# Editing a nanobody against the UPF0235 protein F2940_03195

The target is F2940_03195, a UPF0235 family protein from an Actinomycetota bacterium; the sequence here may be just one domain of it. The site combines short strands with loops near both ends of the chain.

Target sequence: MNDPHLWWEGTATGMNLFVRVVPGAKKSEIAAITAEYVRIRLHAQAVEGQANAELLRFIAQWCNVRKSAVSLVNGEHARLKKVAIDGLYCPPDTTMF

Starting nanobody: QVQLVESGGGLVQAGGSLRLSCAASGFTSDSNIMYWYRQAPGKEREWVAAITSDGSIIRYADSVKGRFTISRDNAKNTVYLQMNSLKPEDTAVYYCNVLEFRDEILIETYWGQGTQVTVSA

This is the structural model for those sequences.
Amino acid sequence: MNDPHLWWEGTATGMNLFVRVVPGAKKSEIAAITAEYVRIRLHAQAVEGQANAELLRFIAQWCNVRKSAVSLVNGEHARLKKVAIDGLYCPPDTTMF
Amino acid sequence: QVQLVESGGGLVQAGGSLRLSCAASGFTSDSNIMYWYRQAPGKEREWVAAITSDGSIIRYADSVKGRFTISRDNAKNTVYLQMNSLKPEDTAVYYCNVLEFRDEILIETYWGQGTQVTVSA
Repeated sequence: MNDPHLWWEGTATGMNLFVRVVPGAKKSEIAAITAEYVRIRLHAQAVEGQANAELLRFIAQWCNVRKSAVSLVNGEHARLKKVAIDGLYCPPDTTMF
Repeated sequence: QVQLVESGGGLVQAGGSLRLSCAASGFTSDSNIMYWYRQAPGKEREWVAAITSDGSIIRYADSVKGRFTISRDNAKNTVYLQMNSLKPEDTAVYYCNVLEFRDEILIETYWGQGTQVTVSA
């Protein structure tokens, strides 16, 4: 991962979100938004498939979209992940988190 | 306190051009992302373009690529949207939106009042 990017970008079918995850939290929540990514704490242990599943569930909840609209584009094994959200063309309001 | 003032909207015929401005004041940090959004009547607000404060990252919605250009003049603290080859579908209120960062973390979000763009056939 070496190309500059914004924490989200529009696509033909919706948007992509760039996310850094911190597992092992007591609840899943947005910890911070930077220019390049969203930092998300996950209520999931260090089992990679479970962490990815919880990430997609949390993003669907945060964006108020169905779970099937959210998918992992790349970064399955990386801390920086690219997540696609179909049918949503901009992120939720970020004024409070 | 940050204030954002959009200007440059108006009525133009299809195929024409307009240049929108977003003049900003009152930032407490040197790091931000400035966005243009637009909202047509009866439709959801949609993102149009983005530019970082140092200009290193510029992005466009697919619907405006090749026709719109975002730029900024940091001496004037102003962001521009040059809109060429305008179509009736571009008719909307255009909003300036700024996300302000300190120590790489988002601290505030601001919206302008909007400027109307109307593109007649």

Numbering runs sequentially along each chain, with no antibody scheme. Every structure and binding change here comes from computation, and none is measured.

At the start, the binder's CDR1 and CDR2 meet the target's P4–W8 stretch, CDR3 lies along the target's A32–A35 and reaches T95 and F97, and the framework touches W8, G10 and C90. A script picks the edits, applying each set to the best design so far, the baseline.

## Variant 1

The sequence containing R59→L, F101→I and I105→L is predicted to bind the target much more loosely. In the baseline, the binder's R59 hydrogen-bonds to the backbone of target P4, F101 rests on T34 and A35, and I105 on A32. Leucine cannot make that side-chain bond, and isoleucine lacks phenylalanine's flat face. No reliable pose emerges, so the cause stays uncertain.

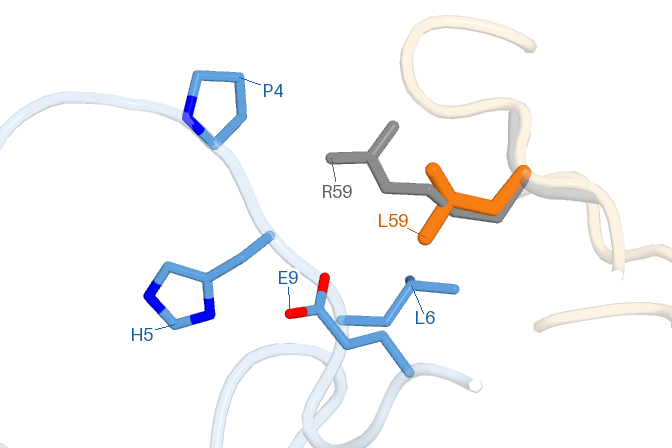
R59→L on the baseline pose near target P4, H5, L6 and E9, with the old side chain gray, the new one orange and target residues blue. Here and below, any dashes link polar atoms that lie close in one sampled model; the discussion ignores those that don't recur across predictions.

## Variant 2

Against the target, T52→I, F101→L and E104→D make for a far worse predicted binder. The binder's T52 only grazes target L6, and E104 only brushes target I33–A35. F101 has the firmest contact, so losing its ring is my first suspect, though the variant has no dependable pose to check.

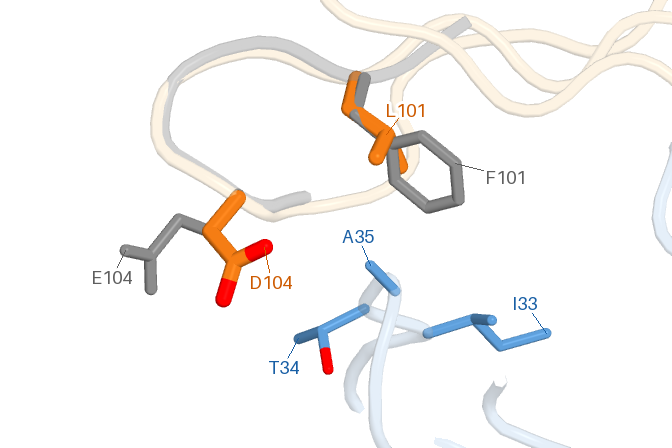
F101→L and E104→D beside target I33, T34 and A35.

## Variant 3

With Y35→V, I57→H and T109→H in place, modelled binding is much weaker than for the baseline. The binder's Y35 hydrogen-bonds to target W7 and leans on W8, I57 covers P4 and L6, and T109 meets T95. The placement becomes uncertain. Polar histidine may be a poor match for the greasy P4/L6 patch.

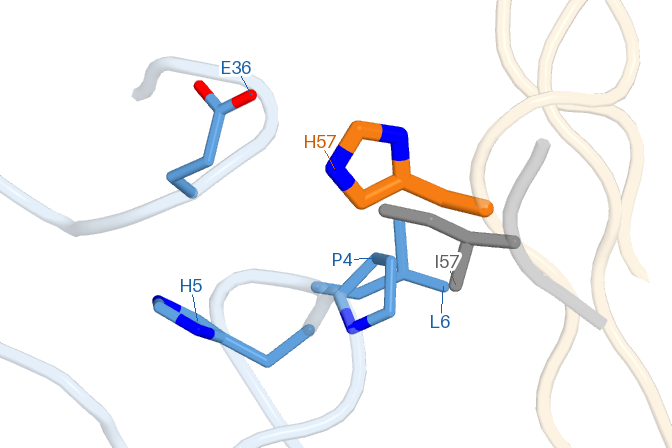
I57→H near target P4, H5, L6 and E36.

## Variant 4

I'd call Y35→I, T52→Y and L106→D a predicted loser for binding the target. In the baseline, the binder's L106 pairs backbone to backbone with target I33, and its side chain lies against that residue and F97. Aspartate would put a charge among these hydrocarbons, and tyrosine might crowd target L6. Without a convincing pose, these remain guesses.

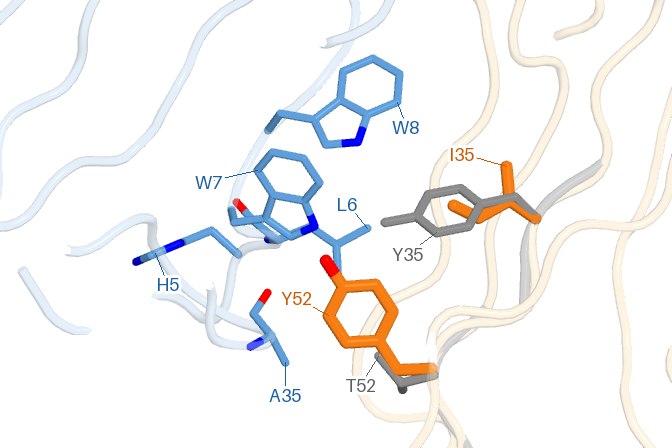
Y35→I and T52→Y on the baseline pose, near target H5–W8 and A35.

## Variant 5

The sequence containing Y35→H, T52→I and R59→L is expected to bind much more loosely. All three binder positions face the target's P4–W8 stretch, where the edits remove the groups that hydrogen-bond to W7 and P4. The model finds no clear way to dock this variant, and no single edit can be blamed.

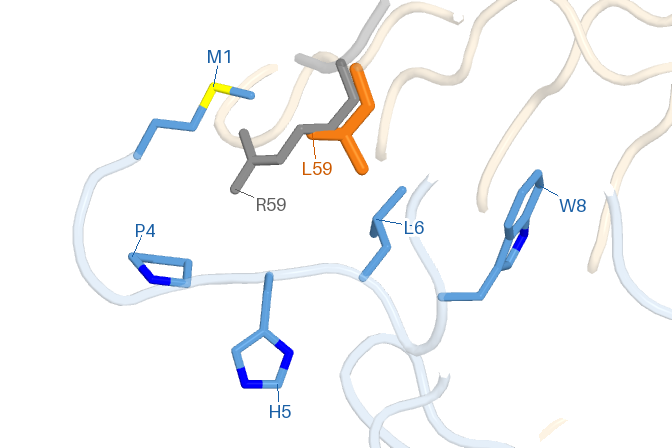
R59→L near target M1, P4, H5, L6 and W8.

## Variant 6

T52→S, I105→V and L106→P make for an essentially unchanged binder in the prediction, so the baseline stays. The pose does change: the binder's S52 meets target E36, while V105 and P106 have no lasting contact. Proline lacks a backbone NH, which may undo the pairing with target I33. The tie therefore says little about what the original pose tolerates.

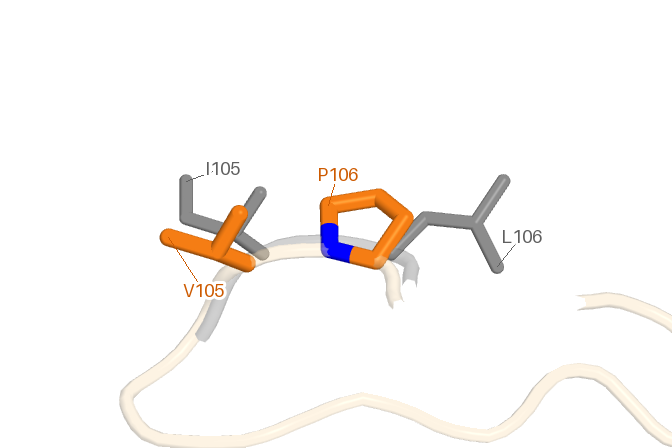
L106→P and I105→V, with the old binder laid onto the new pose and no target residue close enough to draw.

## Variant 7

With Y35→K, L106→H and T109→L in place, computed binding is far weaker than for the baseline, and no pose is trustworthy. Lysine would bring a charge against target W8, and histidine a polar ring against target I33 and F97. Both may cost more to strip of water than they gain in contact.

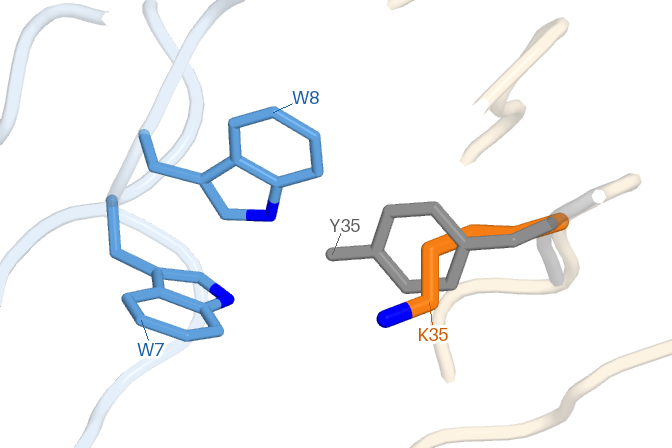
Y35→K on the baseline pose, beside target W7 and W8.

## Variant 8

I'd call Y35→K, F101→Y and I105→E a heavy loser for predicted binding. Tyrosine keeps the ring that sits over target T34 and A35, but the other edits put charges at nonpolar contacts with W8 and A32. With docking unresolved, this is no clean test of the added hydroxyl.

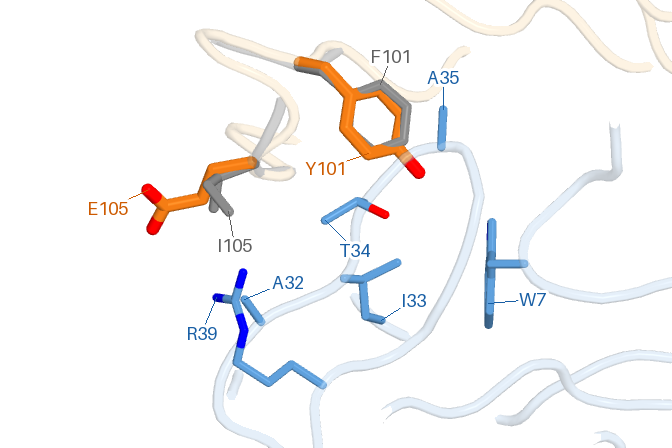
F101→Y and I105→E on the baseline pose, near target W7, A32–A35 and R39.

## Variant 9

The sequence containing I33→N, L106→T and T109→L binds much more loosely in the model. The binder's own I33 normally spans target L6 and A35, linking two parts of the site. Asparagine there and threonine at 106 both reduce hydrophobic surface, which may explain why no firm pose appears.

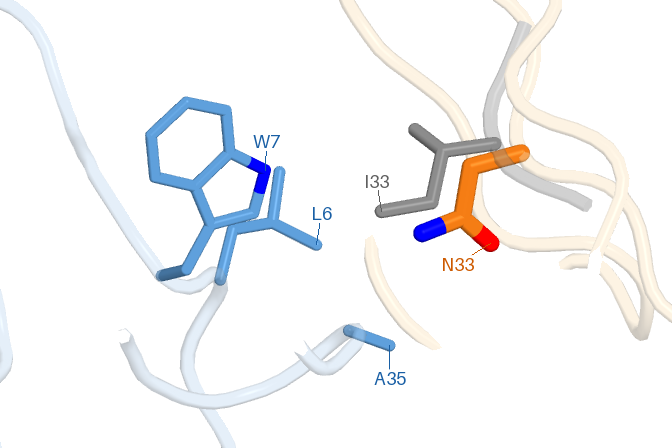
Binder I33→N on the baseline pose, near target L6, W7 and A35.

## Variant 10

Against the target, R59→L, E104→D and L106→R make for a far worse binder, as computed. The binder gives up its hydrogen bond to target P4, and a long, charged arginine replaces the leucine against target I33 and F97. That mismatch is a plausible cause, but the variant cannot be placed reliably.

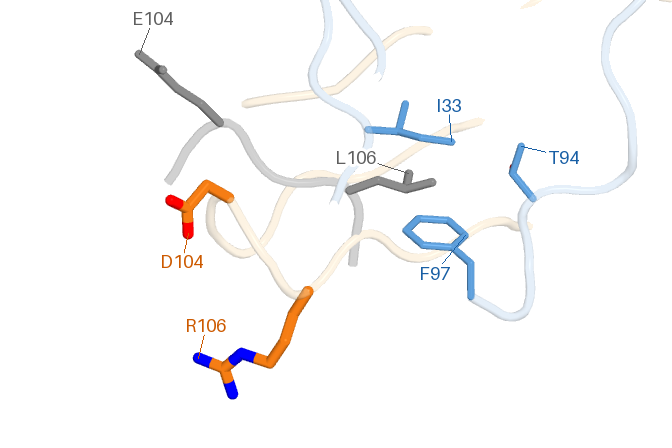
L106→R and E104→D on the baseline pose, near target I33, T94 and F97.

## Variant 11

With L99→V, F101→A and E104→G in place, predicted binding is much weaker than for the baseline. Every edit shrinks a CDR3 side chain. The binder's L99 normally reaches target W7, and F101 covers T34 and A35, so valine and alanine probably leave gaps. No credible pose is available to confirm it.

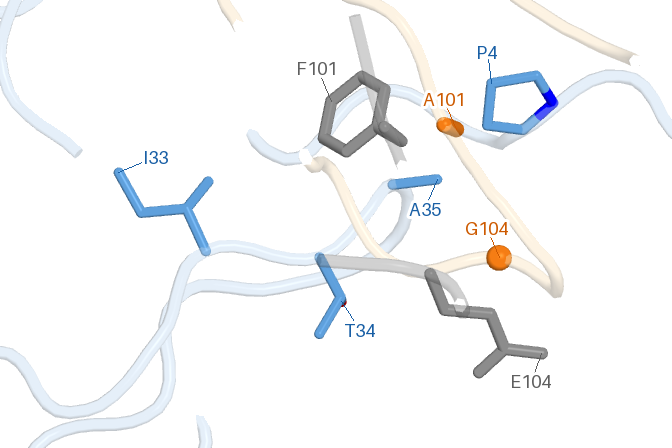
E104→G and F101→A near target P4, I33, T34 and A35.

## Variant 12

I'd call F101→L, E104→D and I105→L a big loser for modelled binding. These swaps look conservative, yet all reshape the binder's face along target A32–A35, and the pose becomes doubtful. Hydrophobicity alone may not be enough here; shape probably matters too.

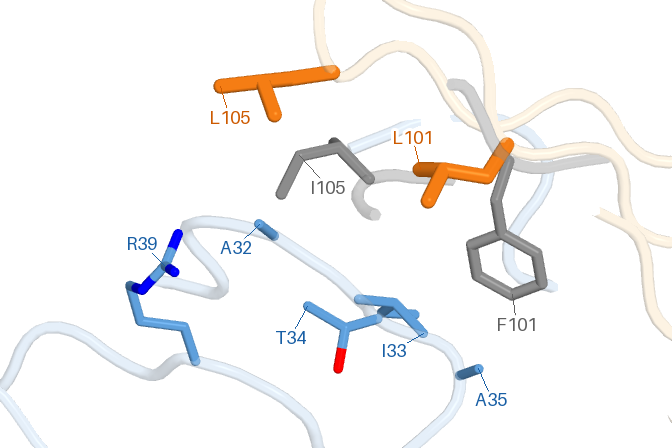
I105→L and F101→L on the baseline pose, near target A32–A35 and R39.

## Variant 13

The sequence containing R59→Q, E108→K and T109→G is predicted to bind much more tightly, and it becomes the baseline. The binder's Q59 trades the hydrogen bond to target P4 for packing against L6. G109 only skims target T95, while the binder's W111 now settles against it, perhaps using the freed room. Position 108 makes no stable contact before or after. The gain belongs to the three edits together, and all carry forward.

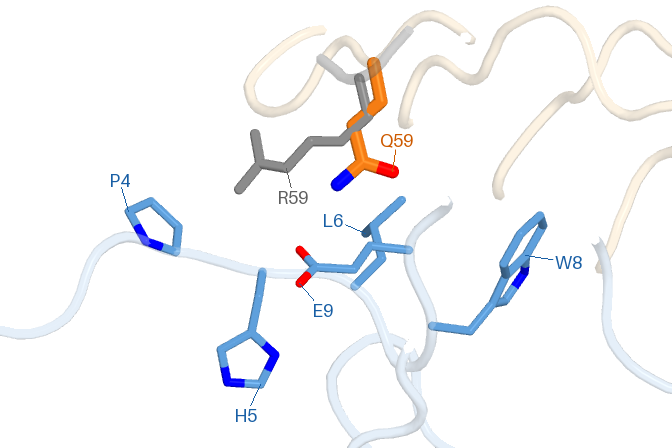
R59→Q near target P4, H5, L6, W8 and E9.

## Variant 14

T52→V, F101→G and G109→N make for a far worse predicted binder than the new baseline. Glycine removes the side chain over target T34 and A35 and may loosen CDR3, while asparagine adds bulk near target T95. The docking is too uncertain to separate these effects.

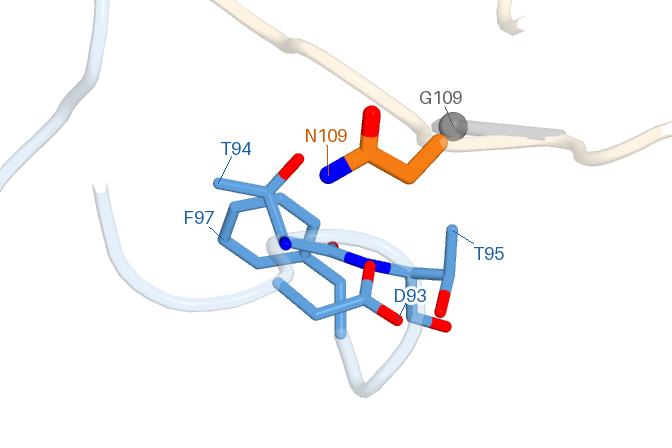
G109→N on the baseline pose, near target D93, T94, T95 and F97.

## Variant 15

With Y35→F, F101→S and G109→E in place, binding is expected to be far weaker than for the baseline. The binder's Y35 now hydrogen-bonds to target W8 as well as W7, and phenylalanine lacks its hydroxyl. But serine also strips the ring from T34 and A35, a recurring suspect, and no settled pose helps decide.

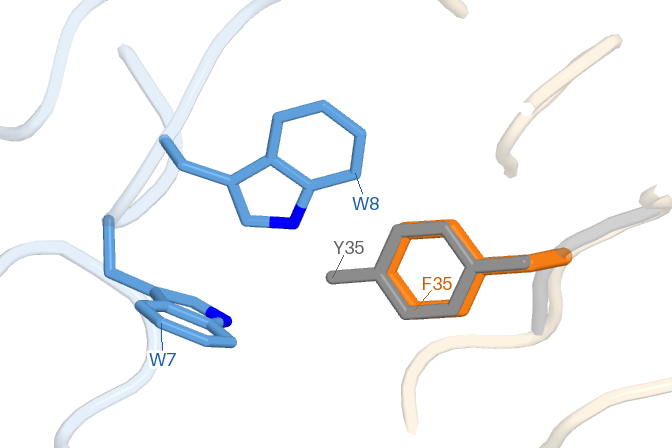
Y35→F on the baseline pose, beside target W7 and W8.

## Variant 16

I'd call D30→S, I57→T and Q59→R a major loser for computed binding. The binder's I57 covers target P4, H5 and L6, whereas the smaller T57 keeps only L6. R59 regains its bond to the P4 backbone, but the binder's Y35 loses its bond to W8. Position 30 stays out of contact, so the loss probably comes from CDR2.

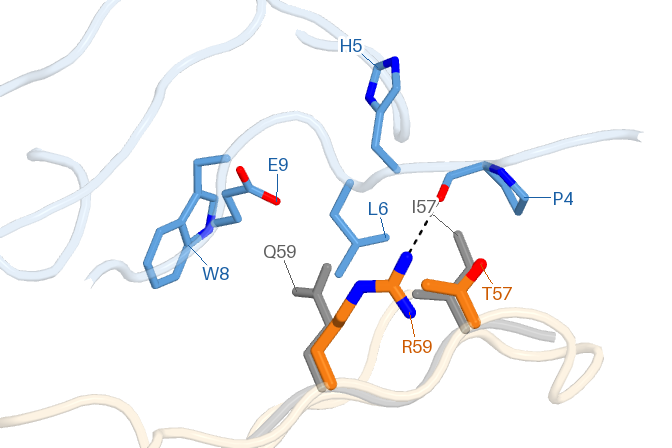
I57→T and Q59→R near target P4, H5, L6, W8 and E9.

## Variant 17

The sequence containing Y35→R, F101→S and L106→E is modelled to bind much more loosely, with no believable pose. Charged or polar groups replace the side chains lying on target W8, on T34 and A35, and on I33 and F97. Losing so much nonpolar contact is a likely reason.

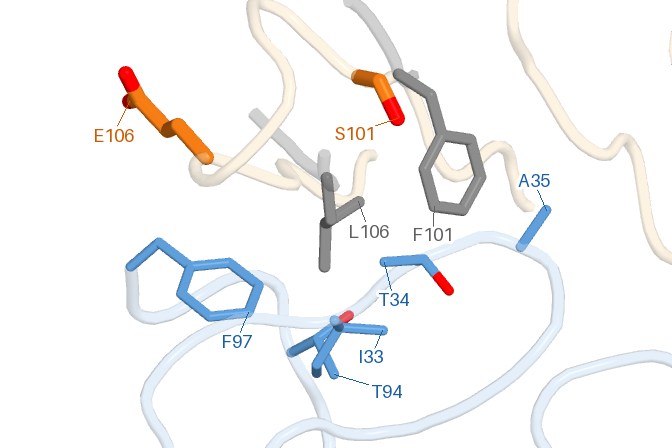
F101→S and L106→E on the baseline pose, near target I33–A35, T94 and F97.

## Variant 18

Against the target, Q59→M, F101→Q and L106→D make for a much worse binder in the prediction. Methionine could plausibly sit against target L6 as glutamine does. I suspect the CDR3 edits more, since they turn hydrophobic contacts along target I33–A35 polar, though the pose is undetermined.

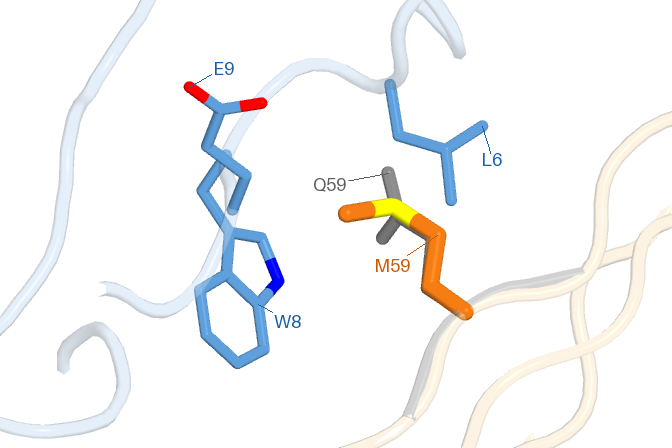
Q59→M on the baseline pose, near target L6, W8 and E9.

## Variant 19

With Y35→I, E104→G and I105→V in place, predicted binding is stronger than for the baseline, and all three edits are kept. The binder's I35 gives up the tyrosine's hydrogen bonds but still touches target W8. V105 stays on A32, and G104 still just brushes target I33–A35.

The framework shifts its contacts: the binder's Y37 gains target P91, E46 meets Y89, and W47 forms a backbone hydrogen bond with Y89. Meanwhile, the binder's W47, L106 and W111 let go of target G10, F97 and T95, respectively. A smaller residue at 35 may let the framework settle differently, but no edit is isolated. Y35→I and E104→G each appeared earlier in losing variants, so their company evidently matters.

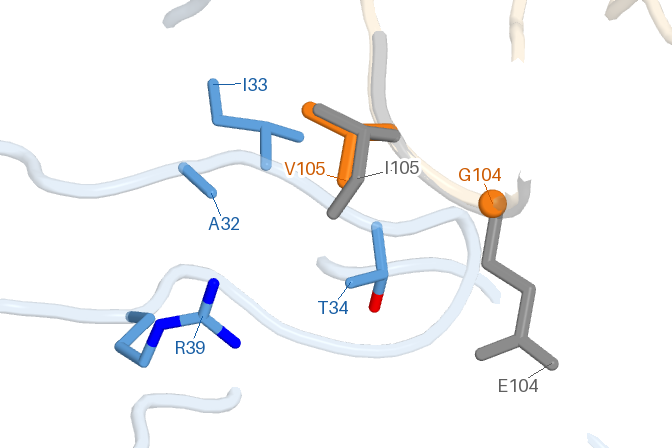
I105→V and E104→G near target A32, I33, T34 and R39.

## What this target wants

The best design is variant 19, carrying Y35→I, R59→Q, E104→G, I105→V, E108→K and T109→G. Its modelled interface is confident, and its predicted binding is far stronger than the starting nanobody's.

Final sequence: QVQLVESGGGLVQAGGSLRLSCAASGFTSDSNIMIWYRQAPGKEREWVAAITSDGSIIQYADSVKGRFTISRDNAKNTVYLQMNSLKPEDTAVYYCNVLEFRDGVLIKGYWGQGTQVTVSA

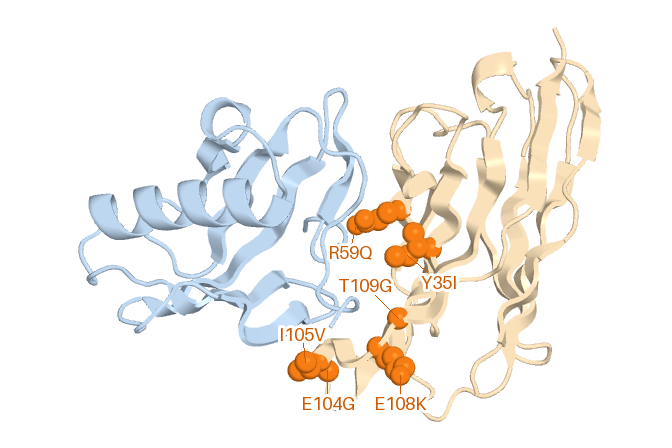
The final complex, with the target pale blue, the binder pale orange and side chains that differ from the start as orange spheres.

Against the target's P4–W8 stretch, the predictions favor hydrophobic binder residues: I33 and I57 on L6, L99 on W7, and I35, W47 and A50 on W8. At binder position 59 they favor neutral glutamine, which in the final model hydrogen-bonds to the backbone of target L6 and W8.

Along target A32–A35, they favor keeping the binder's F101, a branched hydrophobic residue at 105, and L106 with its backbone bond to target I33. Glycine is accommodated at 104 and 109, where contact is light. The framework completes the interface, with Y37, E46 and W47 on the target's Y89–P91 loop and D62 on T11 and A12.

The predictions argue against replacing binder F101, since every variant that does so fares far worse, and against charged or polar replacements at 33, 35, 57 and 106. Because edits always come in groups, these are patterns across variants, and no single substitution is proven responsible.